Mutating a nanobody against the ribonuclease P protein component

The surface this nanobody covers on its target, the protein component of ribonuclease P, has two main parts: an extended loop with exposed backbone and nonpolar side chains, and a helical stretch rich in glutamate and glutamine. Every structure and binding effect described here is inferred by computation, not observed in an experiment.

Target sequence: MMALTFRLRKHSDYQRVYKASRKQFAKQMTYFFTLRPQLGPDGTPLRDAEESTPRVGLTVGKVMGKAVDRNRIKRRMREAVRRNIASLSLPVDVVLHPRRSVIDLDFTVLDREVAQVFRMIQKAAEKQQEKQQDKQQNAPPPAS

Starting nanobody: EVQLVESGGGLVQAGGSLRLSCVASGILSSYSIFAWYRQPPGNERDWVATIQFSKIYYADSVKGRFTVSRDNAKNTLYLQMNSLEPEDTATYYCWDTNRGIWGQGTLVTVSS

Here is the predicted structure of the unmutated complex.
Amino acid sequence: MMALTFRLRKHSDYQRVYKASRKQFAKQMTYFFTLRPQLGPDGTPLRDAEESTPRVGLTVGKVMGKAVDRNRIKRRMREAVRRNIASLSLPVDVVLHPRRSVIDLDFTVLDREVAQVFRMIQKAAEKQQEKQQDKQQNAPPPAS
Amino acid sequence: EVQLVESGGGLVQAGGSLRLSCVASGILSSYSIFAWYRQPPGNERDWVATIQFSKIYYADSVKGRFTVSRDNAKNTLYLQMNSLEPEDTATYYCWDTNRGIWGQGTLVTVSS
Repeated sequence: MMALTFRLRKHSDYQRVYKASRKQFAKQMTYFFTLRPQLGPDGTPLRDAEESTPRVGLTVGKVMGKAVDRNRIKRRMREAVRRNIASLSLPVDVVLHPRRSVIDLDFTVLDREVAQVFRMIQKAAEKQQEKQQDKQQNAPPPAS
Repeated sequence: EVQLVESGGGLVQAGGSLRLSCVASGILSSYSIFAWYRQPPGNERDWVATIQFSKIYYADSVKGRFTVSRDNAKNTLYLQMNSLEPEDTATYYCWDTNRGIWGQGTLVTVSS
């Protein structure tokens, strides 16, 4: 199975996303996201191939059912994420909380919802990038 | 598909000026973050400047001498280099931070 290059894995990264963002709602899931910093405080780019890629994590709690049900949700979500990850072109960390409905949802419907969620994340991340730029301290512009 | 091509390098005397261009083969997004780096002979690449939307950052060693600008209609990023010193001799690279791609570089040689 490919696509492990875009998974959010560390518990500390999940906590960072929750702390840095507000819960967002879609029909079949709730989600959180935050844009990773792209520049250091002096304006130097933070460079690493991994740092330039989106990362997506899943949270499927025990309330969603037995292990077989939770694993089914995870498999279906991972496939939908894989099909849609290319629409995220900024270094975002995303956590998805699928609802129990994902167990039996037509995959075509699930796929479209993940596509819509990622489109909304991409647009919001573009705005967050602008806000990060406004909050960073800069030297005065040099004379042109 | 997306490529960055630098040009405008050459030999110049100390105190002179050069303007480097970086042409993107794809569309420059207003959200893209671009940087100029340079690699002096036998050394590692050093950061020179970053442009992030409307904000521009410079390394201390080039402040007041170098200016970054962009022309979105031409998909081109510029580096205007004035008051060049022999220590500015390097291969200059354009970097697209969001896509993680480098240009091929253009050599600038500043003679004393």

Numbering runs sequentially along each chain rather than following an antibody scheme. At the start, the binder's Ile33, Ala35, Tyr37, Trp47, Thr50, Tyr57, Trp95, Thr97 and Trp102 cover the target loop from Gln38 to Arg47, while binder Tyr31 meets the target helix at Glu126 and Gln129. Each mutant is built from, and compared with, the current lead, initially the starting nanobody.

In silico, the Q52L+W95Y+N98Q mutant's affinity declines relative to the current lead. Beforehand, binder Gln52 in CDR2 touches target Leu39 and Gln133, while in CDR3 Trp95 lies against target Pro45 and Arg47, and Asn98 only grazes the surface. The mutant cannot be placed reliably, so its contacts offer no explanation. The starting design stays.

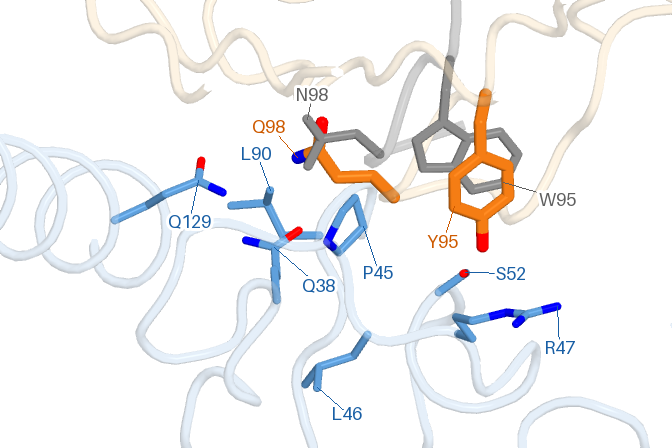
N98Q and W95Y near target Gln38, Pro45, Arg47 and Gln129, with old side chains in gray, new ones in orange and target residues in blue. Here and below, any dashes link polar atoms that lie close in one sampled model; some don't hold up in repeat predictions, and the text doesn't count them.

Predicted binding after G100R is improved. Gly100 in CDR3 has no lasting contact, whereas arginine hydrogen-bonds to the backbone of target Arg47 and Asp48 and rests against Ala49 and Ser52. Binder Asn98 also gains a hydrogen bond to target Gln38. A long side chain tipped with hydrogen-bond donors probably suits this exposed backbone. The mutant becomes the current lead.

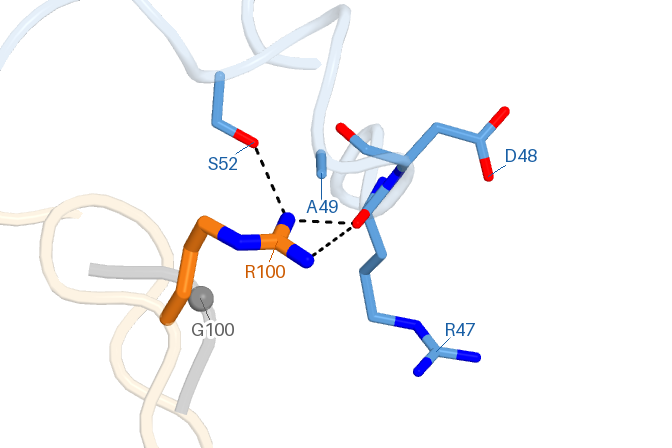
G100R beside target Arg47, Asp48, Ala49 and Ser52.

Binding after F53G+Y57F+T97V is predicted to be stronger. In CDR2, Gly53 gives up most of phenylalanine's contact with target Gln133, while Phe57 keeps target Leu39 and Gly43 and adds Asp42. Val97, like threonine, sits against target Pro45. Elsewhere, binder Ser30 gains a hydrogen bond to target Glu130 and Asn98 reaches target Leu90. Shedding hydroxyls near leucine and proline may help, but no single mutation can take the credit. All three carry forward.

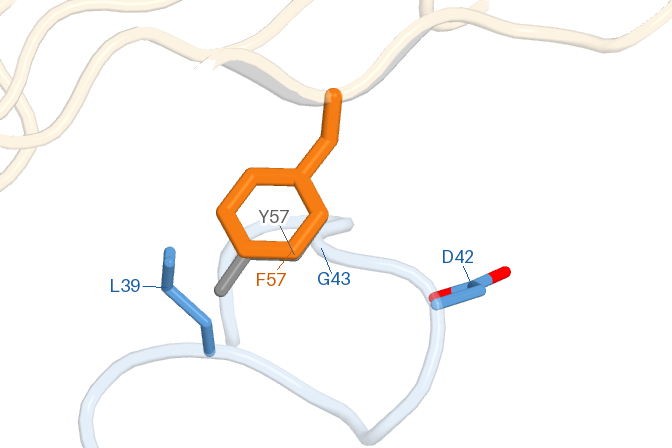
Y57F near target Leu39, Asp42 and Gly43, with the old binder laid onto the new pose.

The computed affinity of T50S+K55A is on par with the current lead. In CDR2, serine preserves Thr50's contact with target Leu39 and its hydrogen bond to the Gly43 backbone, suggesting that the extra methyl matters little. Lys55 only brushes target Gln132 and Gln133, and alanine touches Gln137 instead. Neither mutation is kept.

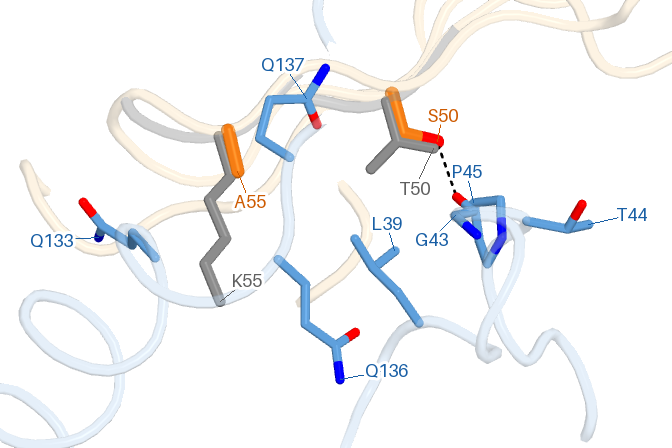
T50S and K55A with target Leu39, Gly43, Gln133 and Gln137.

Modelled binding after I56L+R100G is greatly reduced. Position 56 in CDR2 stays clear of the target with either side chain. Returning to Gly100 removes the hydrogen bond to the target's Arg47 backbone and the contact with Ala49, leaving a faint touch on Ser52. Given the gain from G100R alone, losing arginine is the likely cause. The current lead stays.

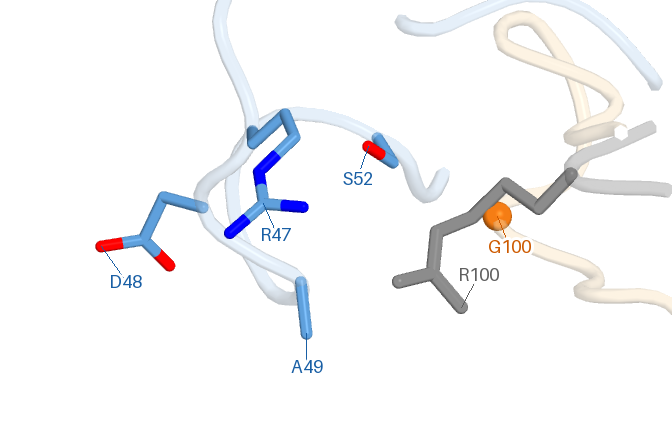
R100G beside target Arg47, Asp48, Ala49 and Ser52.

Binding after S32R is expected to be about the same. Serine and arginine at this CDR1 position both just skim target Gln129. Extra length and charge seem to offer little without a partner to engage, and the mutation is dropped.

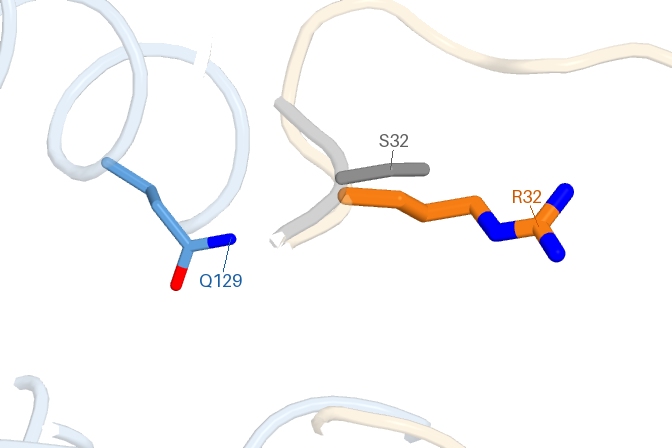
S32R near target Gln129.

In silico, affinity falls sharply with Y31M+S54L+F57V. Tyr31 in CDR1 spans target Leu90, Glu126, Gln129 and Glu130; methionine keeps the glutamate contacts and the backbone hydrogen bond to Gln129 but loses Leu90. In CDR2, Leu54 lacks serine's hydrogen bond to the target's Gln133 backbone, and Val57 loses target Leu39 and scarcely reaches Asp42 and Gly43. Any of these losses could contribute. The current lead stays.

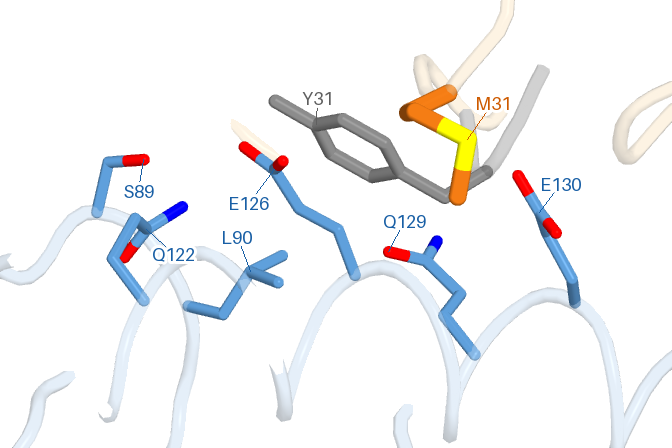
Y31M near target Leu90, Glu126, Gln129 and Glu130.

Predicted binding after F34L+I56Q is improved. Neither position 34 in CDR1 nor position 56 in CDR2 makes steady contact with the target, before or after, so the contacts do not explain the gain. An indirect effect on the nanobody's loops is possible. Both mutations enter the current lead.

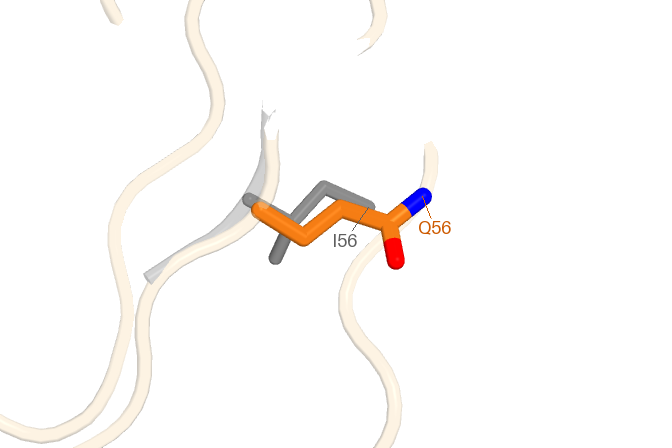
I56Q, with the old binder laid onto the new pose and no target residue close enough to draw.

Binding after Q52H+K55H+W95M is computed to be much weaker. His52 trades glutamine's hydrogen bond to the target's Gln129 backbone for contact with Gln132 and Gln133. His55 grazes target Gln137 to Ala139, where lysine has no steady partner. Met95 loses tryptophan's contact with target Arg47, as does the binder's unchanged Trp102. A broad ring may support that arginine better than a flexible chain, though this mutant does not isolate the effect. It is set aside.

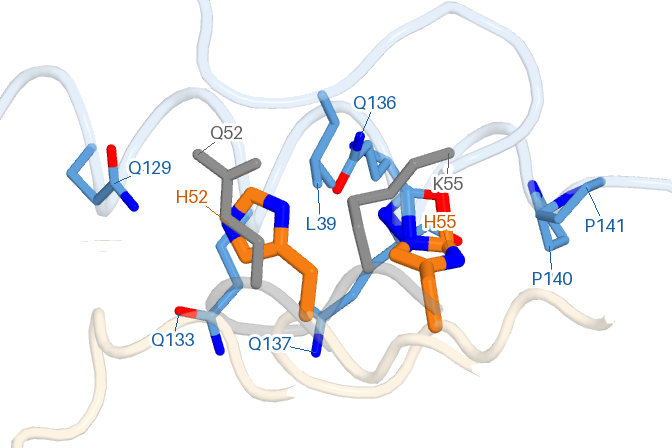
Q52H and K55H with target Gln129, Gln133 and Gln137.

The modelled affinity of Q52D+W95I+V97Y falls far below that of the current lead. The replaced residues engage the target's Gln129 backbone, Arg47 and Pro45, respectively. No trustworthy binding arrangement emerges for the mutant, leaving the cause unresolved, and nothing carries forward.

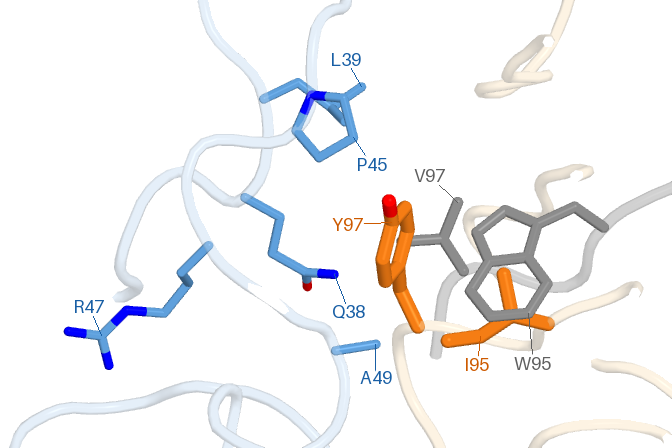
V97Y and W95I near target Leu39, Pro45 and Arg47.

Predicted binding after Y31M alone is greatly reduced. Methionine retains target Glu130 and the backbone hydrogen bond to Gln129, but loses Leu90 and Glu126. Hydrogen bonds from binder Ser30, Gln52 and Asn98 to the target helix also disappear. With only one mutation involved, the loss traces to position 31, where tyrosine probably helps hold several residues in place. The current lead stays.

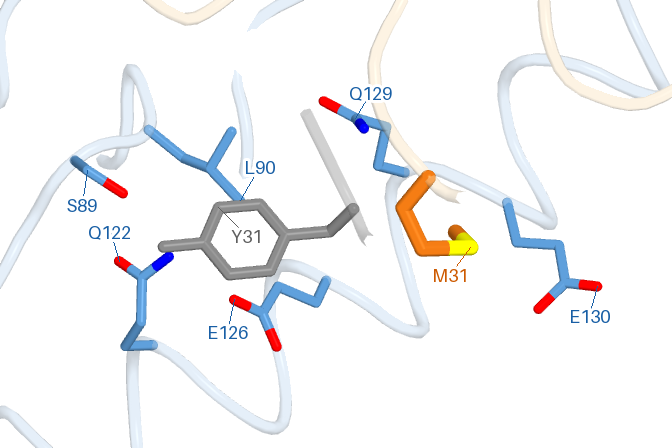
Y31M beside target Leu90, Glu126, Gln129 and Glu130.

Binding after Y31S+N98Y is expected to be much weaker. Ser31 gives up tyrosine's contacts and hardly reaches target Gln129. Tyr98 keeps target Leu90, adds Ser52 and Ser89, and hydrogen-bonds to the Ser89 backbone, but loses asparagine's bonds to Gln38 and Gln129. The binder shifts on the target, and the new contacts apparently fail to replace the old. Both mutations are dropped.

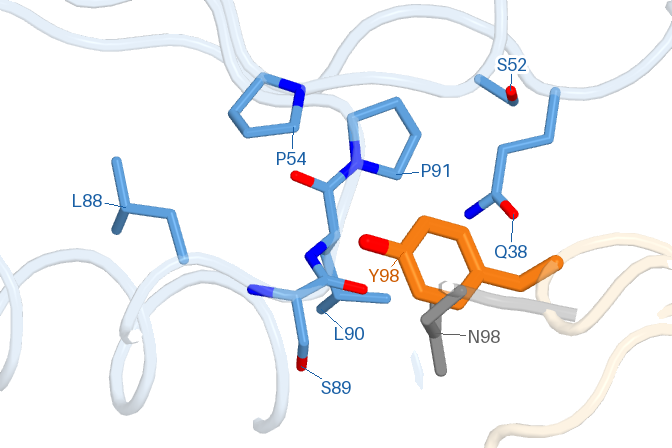
N98Y near target Gln38, Ser52, Ser89 and Leu90.

In silico, affinity declines steeply with Y31W+F57H+N98L. Trp31 still covers target Leu90, Glu126 and Glu130 and touches Gln129, but the backbone hydrogen bond is gone. His57 keeps only target Gly43, losing Leu39 and Asp42. Leu98 touches target Gln38 and Gln129, but its side chain cannot hydrogen-bond as asparagine's does. Filling the space may be insufficient when polar partners go unmatched. The current lead stays.

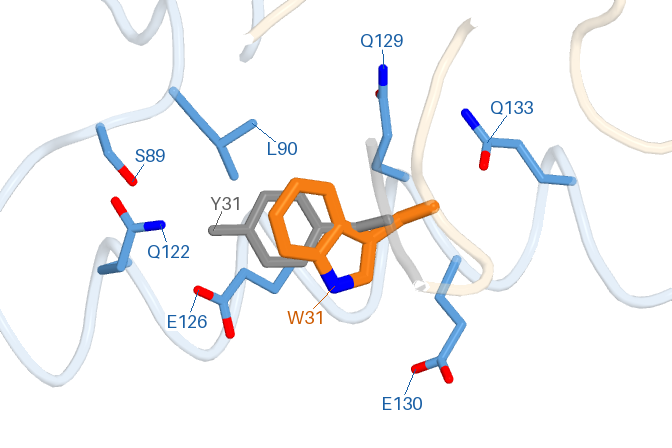
Y31W beside target Leu90, Glu126, Gln129 and Glu130.

Computed binding after I33L+W95F is greatly reduced. In CDR1, Leu33 keeps target Gln38 but exchanges Gln129 for Leu39. Phe95 loses target Arg47, and binder Trp102 again lets go of it too. A smaller aromatic ring may not substitute for tryptophan, although I33L could share the blame. Neither mutation is kept.

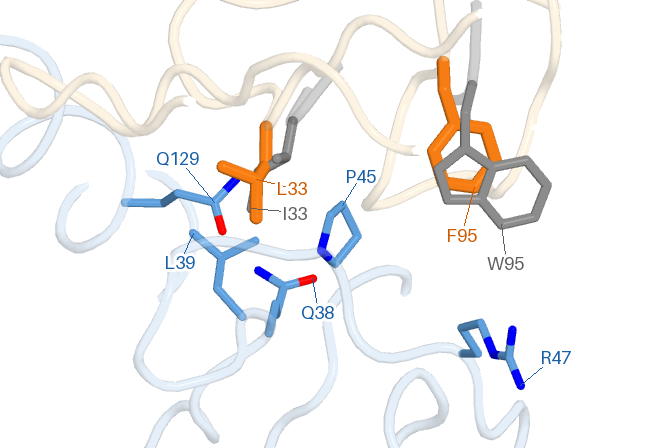
I33L and W95F with target Gln38, Leu39, Pro45, Arg47 and Gln129.

Binding after S30D+K55R+W95F is predicted to be much weaker. Asp30 in CDR1 loses serine's hydrogen bond to target Glu130, plausibly because like charges repel. Arg55 gains a hydrogen bond to the target's Gln136 backbone, where lysine has no steady contact, but Phe95 again loses target Arg47 and only brushes Pro45. The current lead stays.

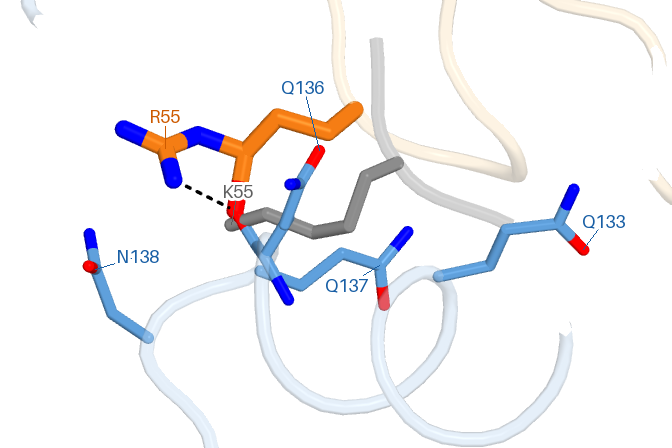
K55R near target Gln133, Gln136, Gln137 and Asn138.

The best design overall carries F34L+F53G+I56Q+Y57F+T97V+G100R. It is predicted to bind far better than the starting nanobody, with moderate confidence in the modelled interface.

Final nanobody: EVQLVESGGGLVQAGGSLRLSCVASGILSSYSILAWYRQPPGNERDWVATIQGSKQFYADSVKGRFTVSRDNAKNTLYLQMNSLEPEDTATYYCWDVNRRIWGQGTLVTVSS

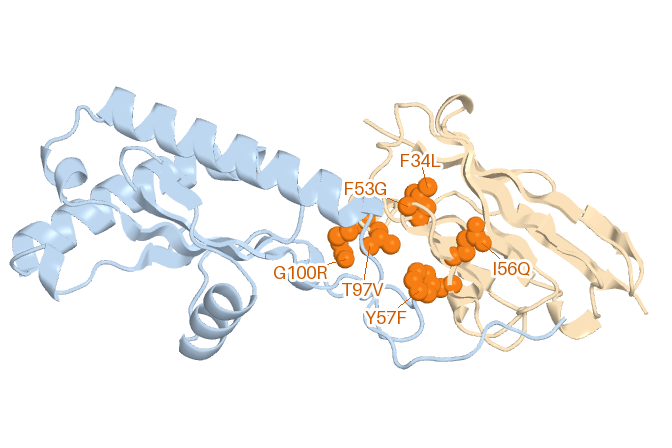
The whole final complex, with the target in pale blue, the binder in pale orange and side chains that differ from the start as orange spheres.

The predictions favor a binder that holds both the target's loop and its helix. The clearest preferences, each tested by a single mutation, are arginine over glycine at binder position 100, reaching the target's Arg47 backbone, and tyrosine over methionine at 31, bridging target Leu90 and the helix glutamates. Along the loop, the favored design uses Phe57 against target Leu39 to Gly43, Val97 against Pro45, a small hydroxyl side chain at 50 for the Gly43 backbone, and Trp95 beside Arg47, supported by framework Tyr37, Trp47 and Trp102. Around the helix it uses Ile33 for packing and neutral hydrogen-bonding residues, Ser30, Gln52 and Asn98, to meet target Glu130 and Gln129.

The predictions argue against replacing Tyr31 or removing Arg100. They also caution against replacing Trp95, Gln52 or Asn98, shrinking Phe57, or placing an acid near target Glu130, though those changes appear only in combinations. Binder positions 32 and 55 look more forgiving, but added positive charge there brings no evident predicted benefit.